Q: The target is the bacterial mRNA interferase HigB: MNVVAKRILADFWTTHADAKGPVSAWYQEVSKAHWHSPQDIKRQYRSVDFLEHNRVVFDIKGNTYRIIGSVAYAQQAVFIKFVGTHAEYSKIDAKKVTL

The starting minibinder is: SIEEEREAIVADARKARRLAGKDVSASKLRALLLDPNGETELLSMLSNTFESLEAKGTGTPKDFSFIIKVMLKIEVYFDKAYGDPYNQ

Folding the sequences together gives this model.
């Protein structure tokens, strides 16, 4: 998948050093992935939430961090919409949040 | 040259915006491309353009692929201009 806005991930782990390893691993895994349906994502990540409009919520480093990606299956792209702590995620509208 | 890439991105981003019935000034786009912190706003603008075009229901596969291509060009430009965040 083409993961768009990789720099937002790097900016995030600059202020959350323990996120660097897990988030960069997630980025590398998704970059190599070829998702054509939600089932492909579920096969790769056991604990994901699917929202409307092809949004997917990923748990990173257990329940410590979350990434919301909007998946364009036909274009093989993932648009990062949110990266943050669990507490920050609890304060946003996951269906509407953008960078 | 980096300057030629910048002007190509300006043209492409304006074209992408117009697909969704929107526009953006060339001067605003240049300002963002010359700002080391401008990448997030540019990519947010184009991902919103993609979503707006989806909501309209008038987009073709070629239109969506073009928007993605412009976003990827922006990422390559910022890596060249300001460094790759994964190799810093």
């Amino acid at each position: 998948m083409n993961v768009v806005a990789k720099r937002i991930l790097a900016d995030f782990w600059t202020t959350h050093a323990d996120a660097k390893g897990p988030v960069s691993a997630w980025y590398q895994e998704v970059s190599k992935a070829h998702w054509h349906s939600p089932q492909d994502i579920k096969r790769q990540y056991r604990s994901v939430d699917f929202l409307e409009h092809n949004r997917v919520v990923f748990d990173i480093k257990g329940n410590t961090y979350r990434i919301i990606g909007s998946v364009a299956y036909a274009q093989q792209a993932v648009f990062i919409k949110f990266v943050g702590t669990h507490a920050e995620y609890s304060k946003i509208d996951a269906k509407k949040v953008t960078l | 040259s980096i300057e030629e890439e910048r002007e190509a991105i300006v043209a492409d981003a304006r074209k992408a915006r117009r697909l969704a019935g929107k526009d953006v000034s060339a001067s605003k786009l240049r300002a963002l491309l010359l700002d080391p912190n401008g990448e997030t706003e540019l990519l947010s603008m184009l991902s919103n353009t993609f979503e707006s075009l989806e909501a309209k229901g008038t987009g073709t596969p070629k239109d969506f692929s073009f928007i993605i291509k412009v976003m990827l060009k922006i990422e390559v430009y910022f890596d060249k201009a300001y460094g790759d965040p994964y190799n810093q």

A: All structures and binding outcomes here are computed predictions, not measurements.

Q: The first step puts glutamate in place of the binder's Asp84, a loop residue that only grazes the target's Lys6. Is predicted binding stronger or weaker?

A: Neither; it is about equal. Glu84 just brushes the target's Arg7, so probably neither acid contributes much in this setting. The starting design stays.

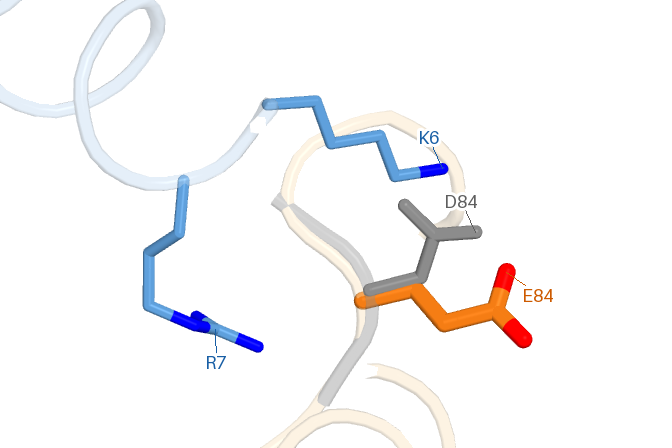
Glutamate (orange) in place of Asp84 (gray), with the target's Lys6 and Arg7 in blue. Throughout, dashed lines are the polar contacts of just the one model drawn; the text counts only contacts that most of the models share.

Q: The binder's Ser44, in helix 3, rests against the target's Leu99. Might glutamate in its place be expected to bind more poorly?

A: No; binding should be similar. Glu44 lies against the target's Thr98 and Leu99, hydrogen bonding to Thr98 and the Leu99 backbone. Those bonds may only repay the cost of taking water from a charged group. Serine stays.

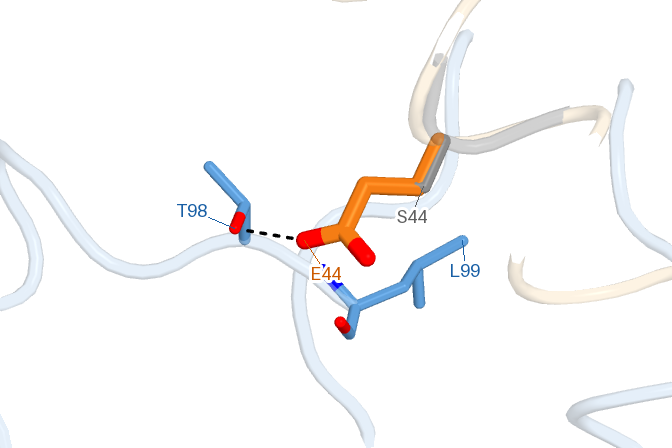
Glutamate in place of Ser44, beside the target's Thr98 and Leu99.

Q: In helix 4, the binder's Glu75 touches the target's Val4 and hydrogen bonds to its Lys6 backbone. Does aspartate in place of Glu75 raise, lower or preserve predicted binding?

A: It preserves it. The shorter acid only skims the target from Val3 to Lys6, which suggests the original contacts are dispensable here. The mutation is not kept.

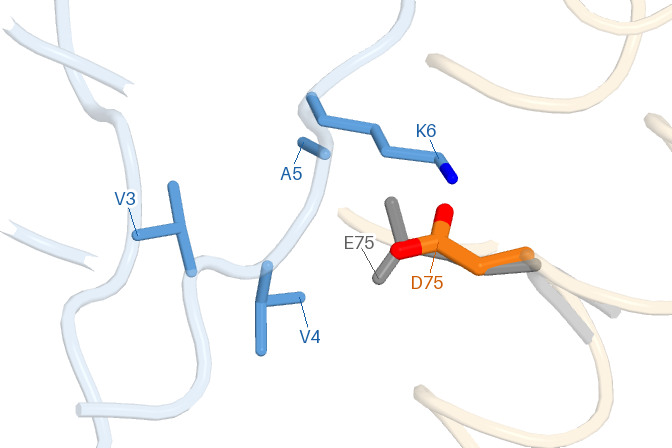
Aspartate in place of Glu75, with the target's Val3, Val4, Ala5 and Lys6.

Q: The binder's loop residue Tyr86 lies against the target's Lys6, Trp13 and Tyr27. With arginine in place of Tyr86, is modelled binding stronger or weaker?

A: Stronger, and this becomes the best design so far. Arg86 contacts the target's Lys6 and Trp13, despite sharing the lysine's positive charge. The binder's Glu75 also gains contact with the target's Ala5 and a salt bridge to its Lys6. That may help, but the arginine's own contacts do not explain the gain.

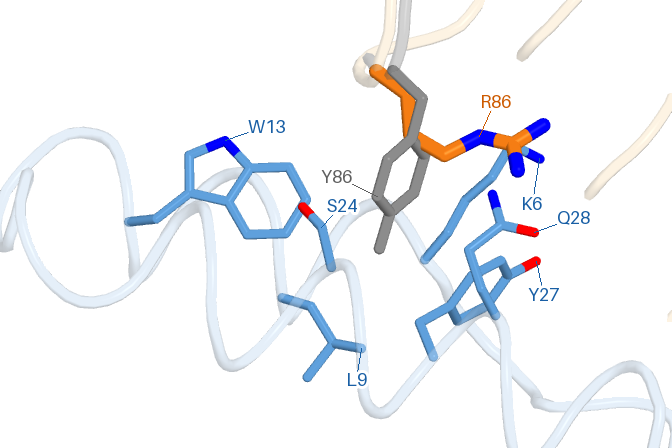
Arginine in place of Tyr86, with target residues including Lys6, Trp13 and Tyr27.

Q: In that design, the binder's Pro85 nestles against the target's Lys6, Arg7 and Ala10. Might glutamate in place of Pro85 be expected to weaken binding?

A: Yes, far poorer binding is expected. Glu85 finds no lasting contact, and the binder's Glu75 and Asp79 lose their salt bridges to the target's Lys6, though some contacts form elsewhere. Proline's ring probably both fits the surface and stiffens the loop, and it stays.

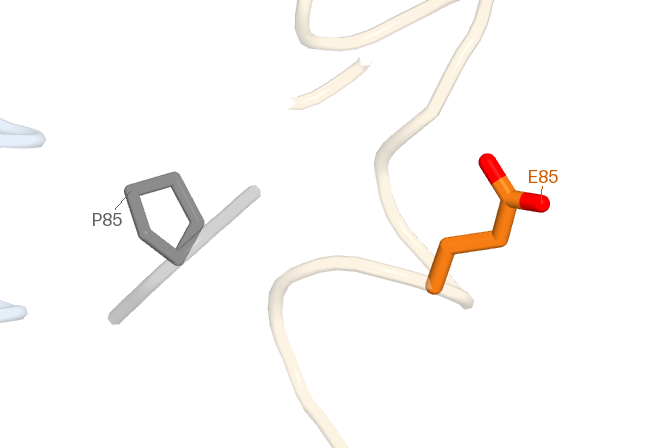
Glutamate in place of Pro85, with the previous binder overlaid on the new pose.

Q: Does leucine in place of Pro85, at that same contact with the target's Lys6, Arg7 and Ala10, raise, lower or preserve predicted binding?

A: It lowers it sharply, so proline remains. Leu85 also fails to settle on the target, and the binder's Asp79 and Gly83 lose their bonds to the target's Arg7. A nonpolar side chain apparently cannot substitute for proline's shape and backbone restraint.

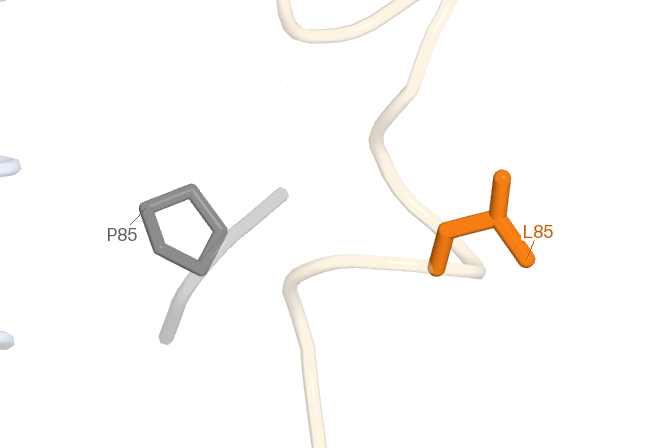
Leucine in place of Pro85, with the previous binder superimposed on the new pose.

Q: The binder's Gly83, in the same loop, hydrogen bonds through its backbone to the target's Arg7. Is computed binding stronger or weaker with tyrosine in place of Gly83?

A: Much weaker, so glycine is retained. Tyr83 leans on Arg7 without that hydrogen bond, and the binder's Glu75 and Asp79 lose their salt bridges to the target's Lys6. Glycine may allow a backbone turn that tyrosine adopts poorly.

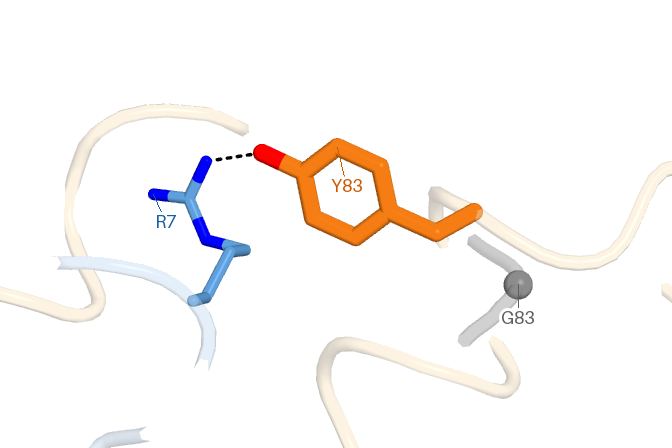
Tyrosine in place of Gly83, beside the target's Arg7.

Q: In helix 3, the binder's Ser47 touches the target's Phe79 and hydrogen bonds to its Lys81. Might isoleucine in place of Ser47 be expected to bind more poorly?

A: No; it should bind far better, and it joins Arg86 in the best design so far. Ile47 sits against the target's Val4 and Phe79. Covering this nonpolar patch likely outweighs losing the bond to Lys81, along with hydrogen bonds elsewhere to the target's Thr98 and Ser70.

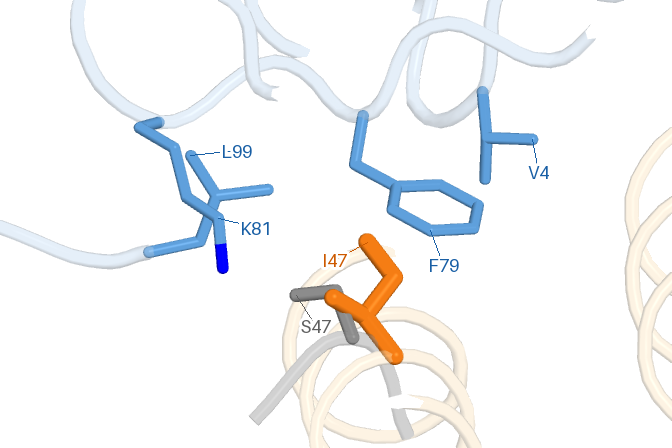
Isoleucine in place of Ser47, among the target's Val4, Phe79, Lys81 and Leu99.

Q: With Ile47 present, the binder's Pro85 touches the target's Arg7 and Ala10. Does glutamate in place of Pro85 now raise, lower or preserve predicted binding?

A: It lowers it. Glu85 again has no stable partner, and the binder loses salt bridges to the target's Lys6 and the backbone bond to its Arg7. Better helix packing does not seem to make the loop dispensable, and proline stays.

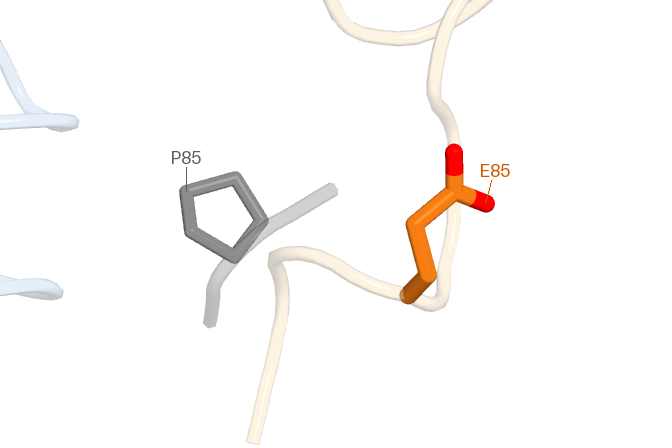
Glutamate in place of Pro85, with the preceding binder laid over the new pose.

Q: The binder's Arg86 now rests on the target's Lys6, Trp13 and Tyr27. With phenylalanine in place of Arg86, is predicted binding stronger or weaker?

A: Stronger, making this the best design so far. Phe86 keeps those partners and adds the target's Leu9, while the binder's Asp84 takes over from Glu75 in a salt bridge to the target's Lys6. A wholly nonpolar ring plausibly suits this patch. Tyrosine's hydroxyl might explain its poorer showing, though the two rings are not compared in the same background.

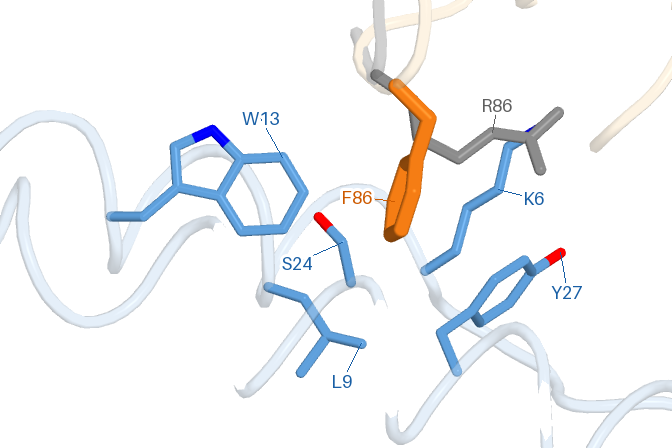
Phenylalanine in place of Arg86, with the target's Lys6, Leu9, Trp13, Ser24 and Tyr27.

Q: In this design, the binder's Ser44 scarcely reaches the target's Leu99. Might arginine in place of Ser44 be expected to weaken binding?

A: No; binding should be much the same. Arg44 lies along Leu99 and hydrogen bonds to its backbone, but the binder's Thr40 and Ile47 lose contact with the target's Leu99 and Val4, respectively. As with glutamate, extra contacts here seem to bring no net benefit. Serine remains.

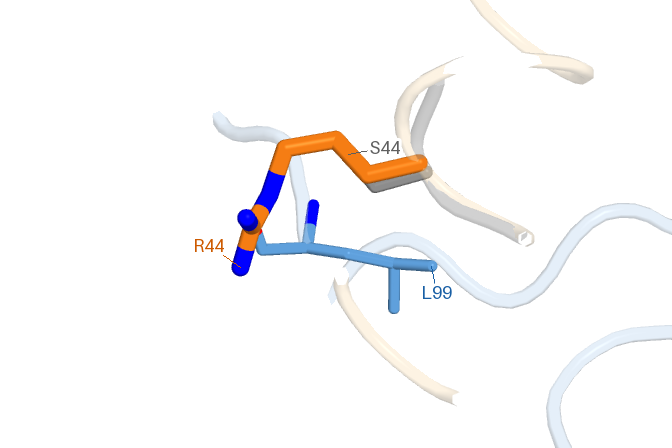
Arginine in place of Ser44, next to the target's Leu99.

Q: The binder's Ile68, in helix 4, meets the target's Gln75 and Phe79. Does valine in place of Ile68 raise, lower or preserve modelled binding?

A: It preserves it. Val68 keeps those contacts and also touches the target's Ala77, so the smaller branched side chain appears to do the same job. Isoleucine stays.

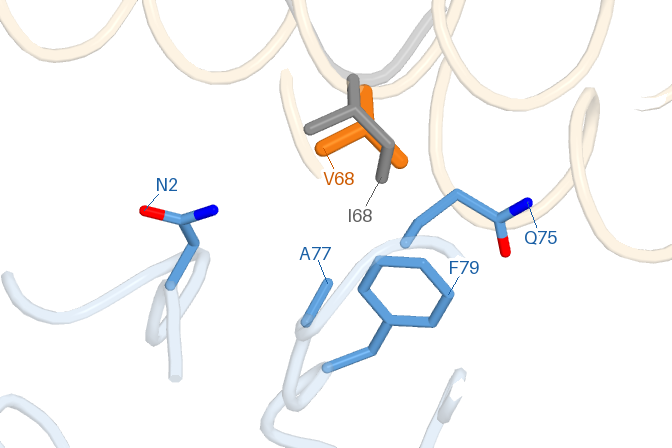
Valine in place of Ile68, with the target's Asn2, Gln75, Ala77 and Phe79.

Q: A turn along that helix, the binder's Leu72 contacts the target's Asn2. Is predicted binding stronger or weaker with serine in place of Leu72?

A: Neither; it is about equal. Ser72 hardly reaches Asn2, while the binder's Glu51 gains a hydrogen bond to the target's Ser70. Leucine against a polar side chain probably adds little. The mutation is not carried forward.

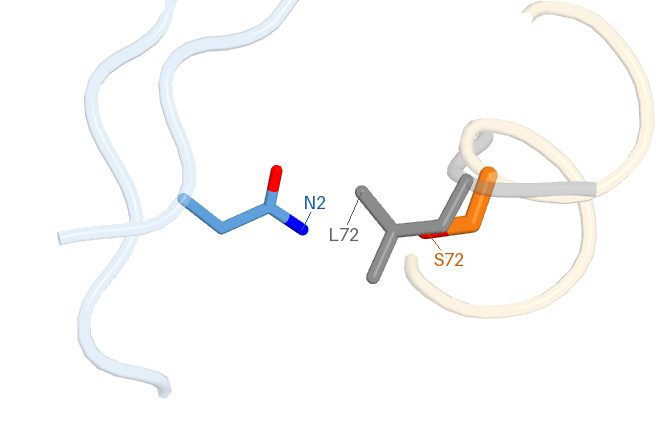
Serine in place of Leu72, near the target's Asn2.

Q: The binder's Asp79, also in helix 4, forms salt bridges with the target's Lys6 and Arg7. Might glutamine in place of Asp79 be expected to bind more poorly?

A: No; similar binding is expected, although Gln79 merely grazes Lys6. Salt bridges compete with water and can be worth less than they look, which may be the case here. Aspartate is kept.

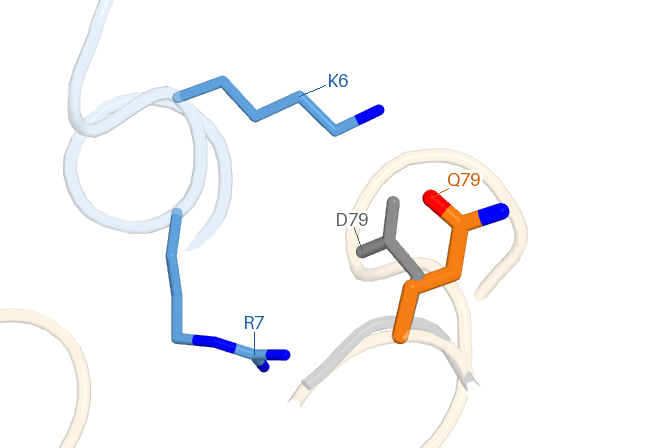
Glutamine in place of Asp79, with the target's Lys6 and Arg7.

Q: In helix 3, the binder's Phe50 sits against the target's Ala72, Gln75 and Phe79. Does arginine in place of Phe50 raise, lower or preserve computed binding?

A: It lowers it greatly. Arg50 retains only the contact with Phe79. The likely cost is trading a well-fitted ring for a charge on a largely nonpolar surface. Phenylalanine stays.

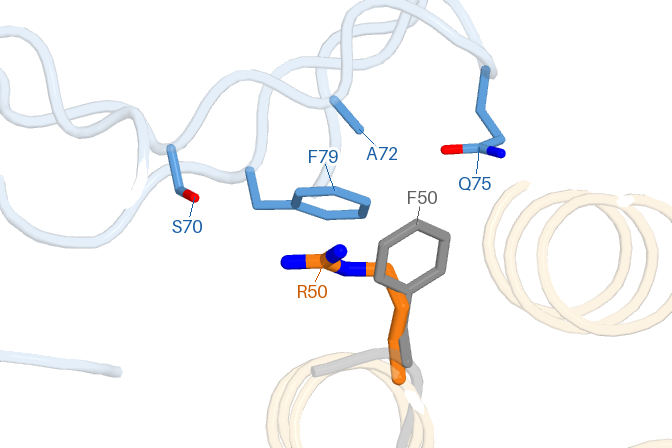
Arginine in place of Phe50, with the target's Ser70, Ala72, Gln75 and Phe79.

Q: The binder's Phe86 touches the target's Lys6, Leu9, Trp13 and Tyr27. With glutamate in place of Phe86, is predicted binding stronger or weaker?

A: Weaker, so the ring is retained. Glu86 forms a salt bridge with Lys6 but leaves the rest of the patch, and the binder's Asp79 loses its own bridge to that lysine. Matching the charge apparently cannot replace the nonpolar contact.

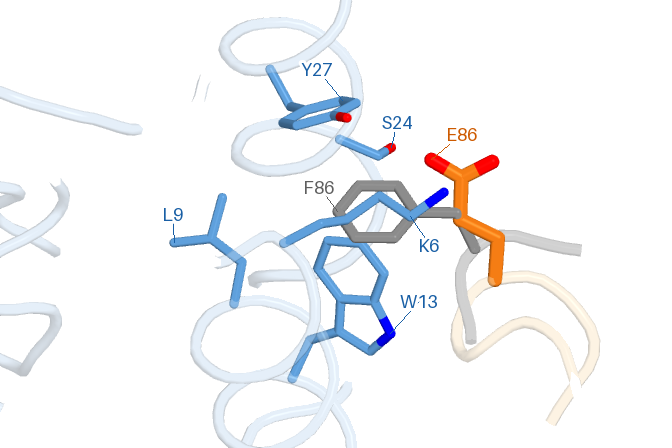
Glutamate in place of Phe86, with the target's Lys6, Leu9, Trp13, Ser24 and Tyr27.

Q: The binder's Asp84 now has a salt bridge to the target's Lys6. Might glutamine in place of Asp84 be expected to weaken binding?

A: Yes, poorer binding is expected, and aspartate stays. Gln84 only brushes the target's Arg7, and the binder's Pro85 slips off the target's Ala10, although the binder's Glu75 regains its bridge to Lys6. Aspartate may help seat the loop once Phe86 is present. The earlier, tolerated glutamate keeps the charge and has no such bridge to lose.

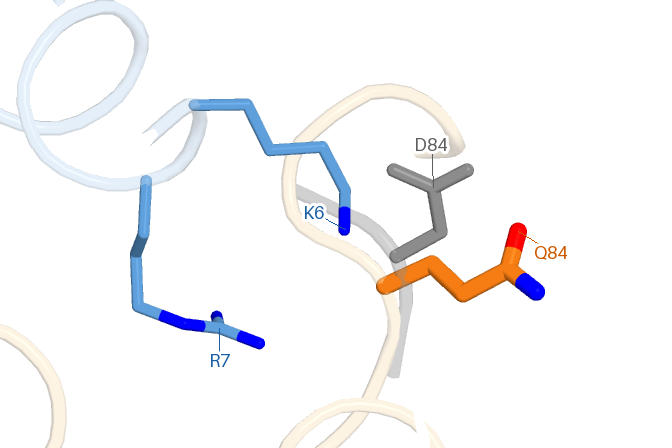
Glutamine in place of Asp84, beside the target's Lys6 and Arg7.

Q: The binder's Glu51, in helix 3, makes a salt bridge with the target's Lys81. Does leucine in place of Glu51 raise, lower or preserve predicted binding?

A: It lowers it. Leu51 makes only glancing contact with the target's Ser70 and Lys81, so it probably gives up a charge pair for little packing. Glutamate remains.

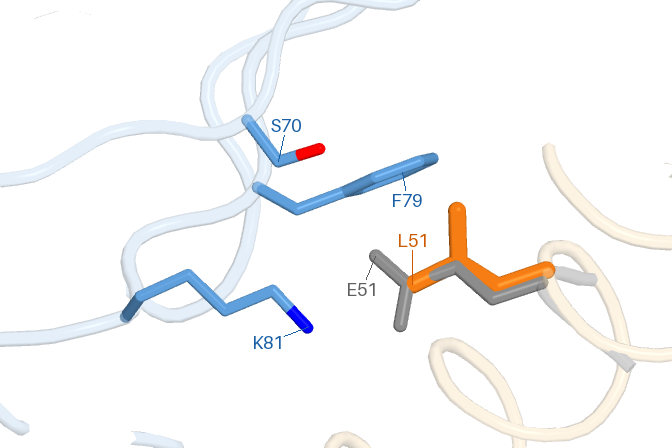
Leucine in place of Glu51, with the target's Ser70, Phe79 and Lys81.

Q: Which design is best overall?

A: The one with isoleucine in place of Ser47 and phenylalanine in place of Tyr86, which is predicted to bind far better than the start.

Its sequence is: SIEEEREAIVADARKARRLAGKDVSASKLRALLLDPNGETELLSMLINTFESLEAKGTGTPKDFSFIIKVMLKIEVYFDKAYGDPFNQ

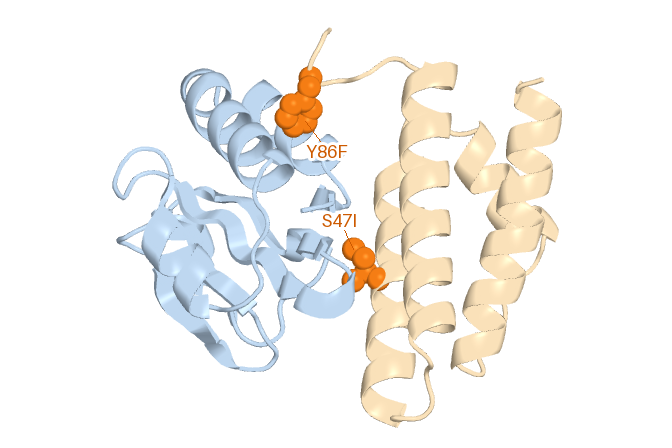
The final complex, with the target pale blue, the binder pale orange, and its Ile47 and Phe86 side chains as orange spheres.

Q: What does this target want from a binder?

A: The predictions favor nonpolar side chains over the target's strands: the binder's Ile47 against the target's Val4 and Phe79, and its Phe50 against the target's Ala72, Gln75 and Phe79. Beside them, they favor an acid at binder position 51, paired with the target's Lys81.

On the target's helices, they favor a binder loop with Gly83 bonding to the target's Arg7, Asp84 pairing with its Lys6, Pro85 resting on its Arg7 and Ala10, and Phe86 covering its Leu9, Trp13 and Tyr27. Binder positions 44, 68, 72, 75 and 79 tolerate the individual mutations tried.

The predictions argue against replacing the binder's Gly83 or Pro85, swapping Phe50 or Phe86 for a charged residue, and removing the charge of Glu51 or Asp84. An added hydrogen bond or salt bridge alone is no assurance of better predicted binding.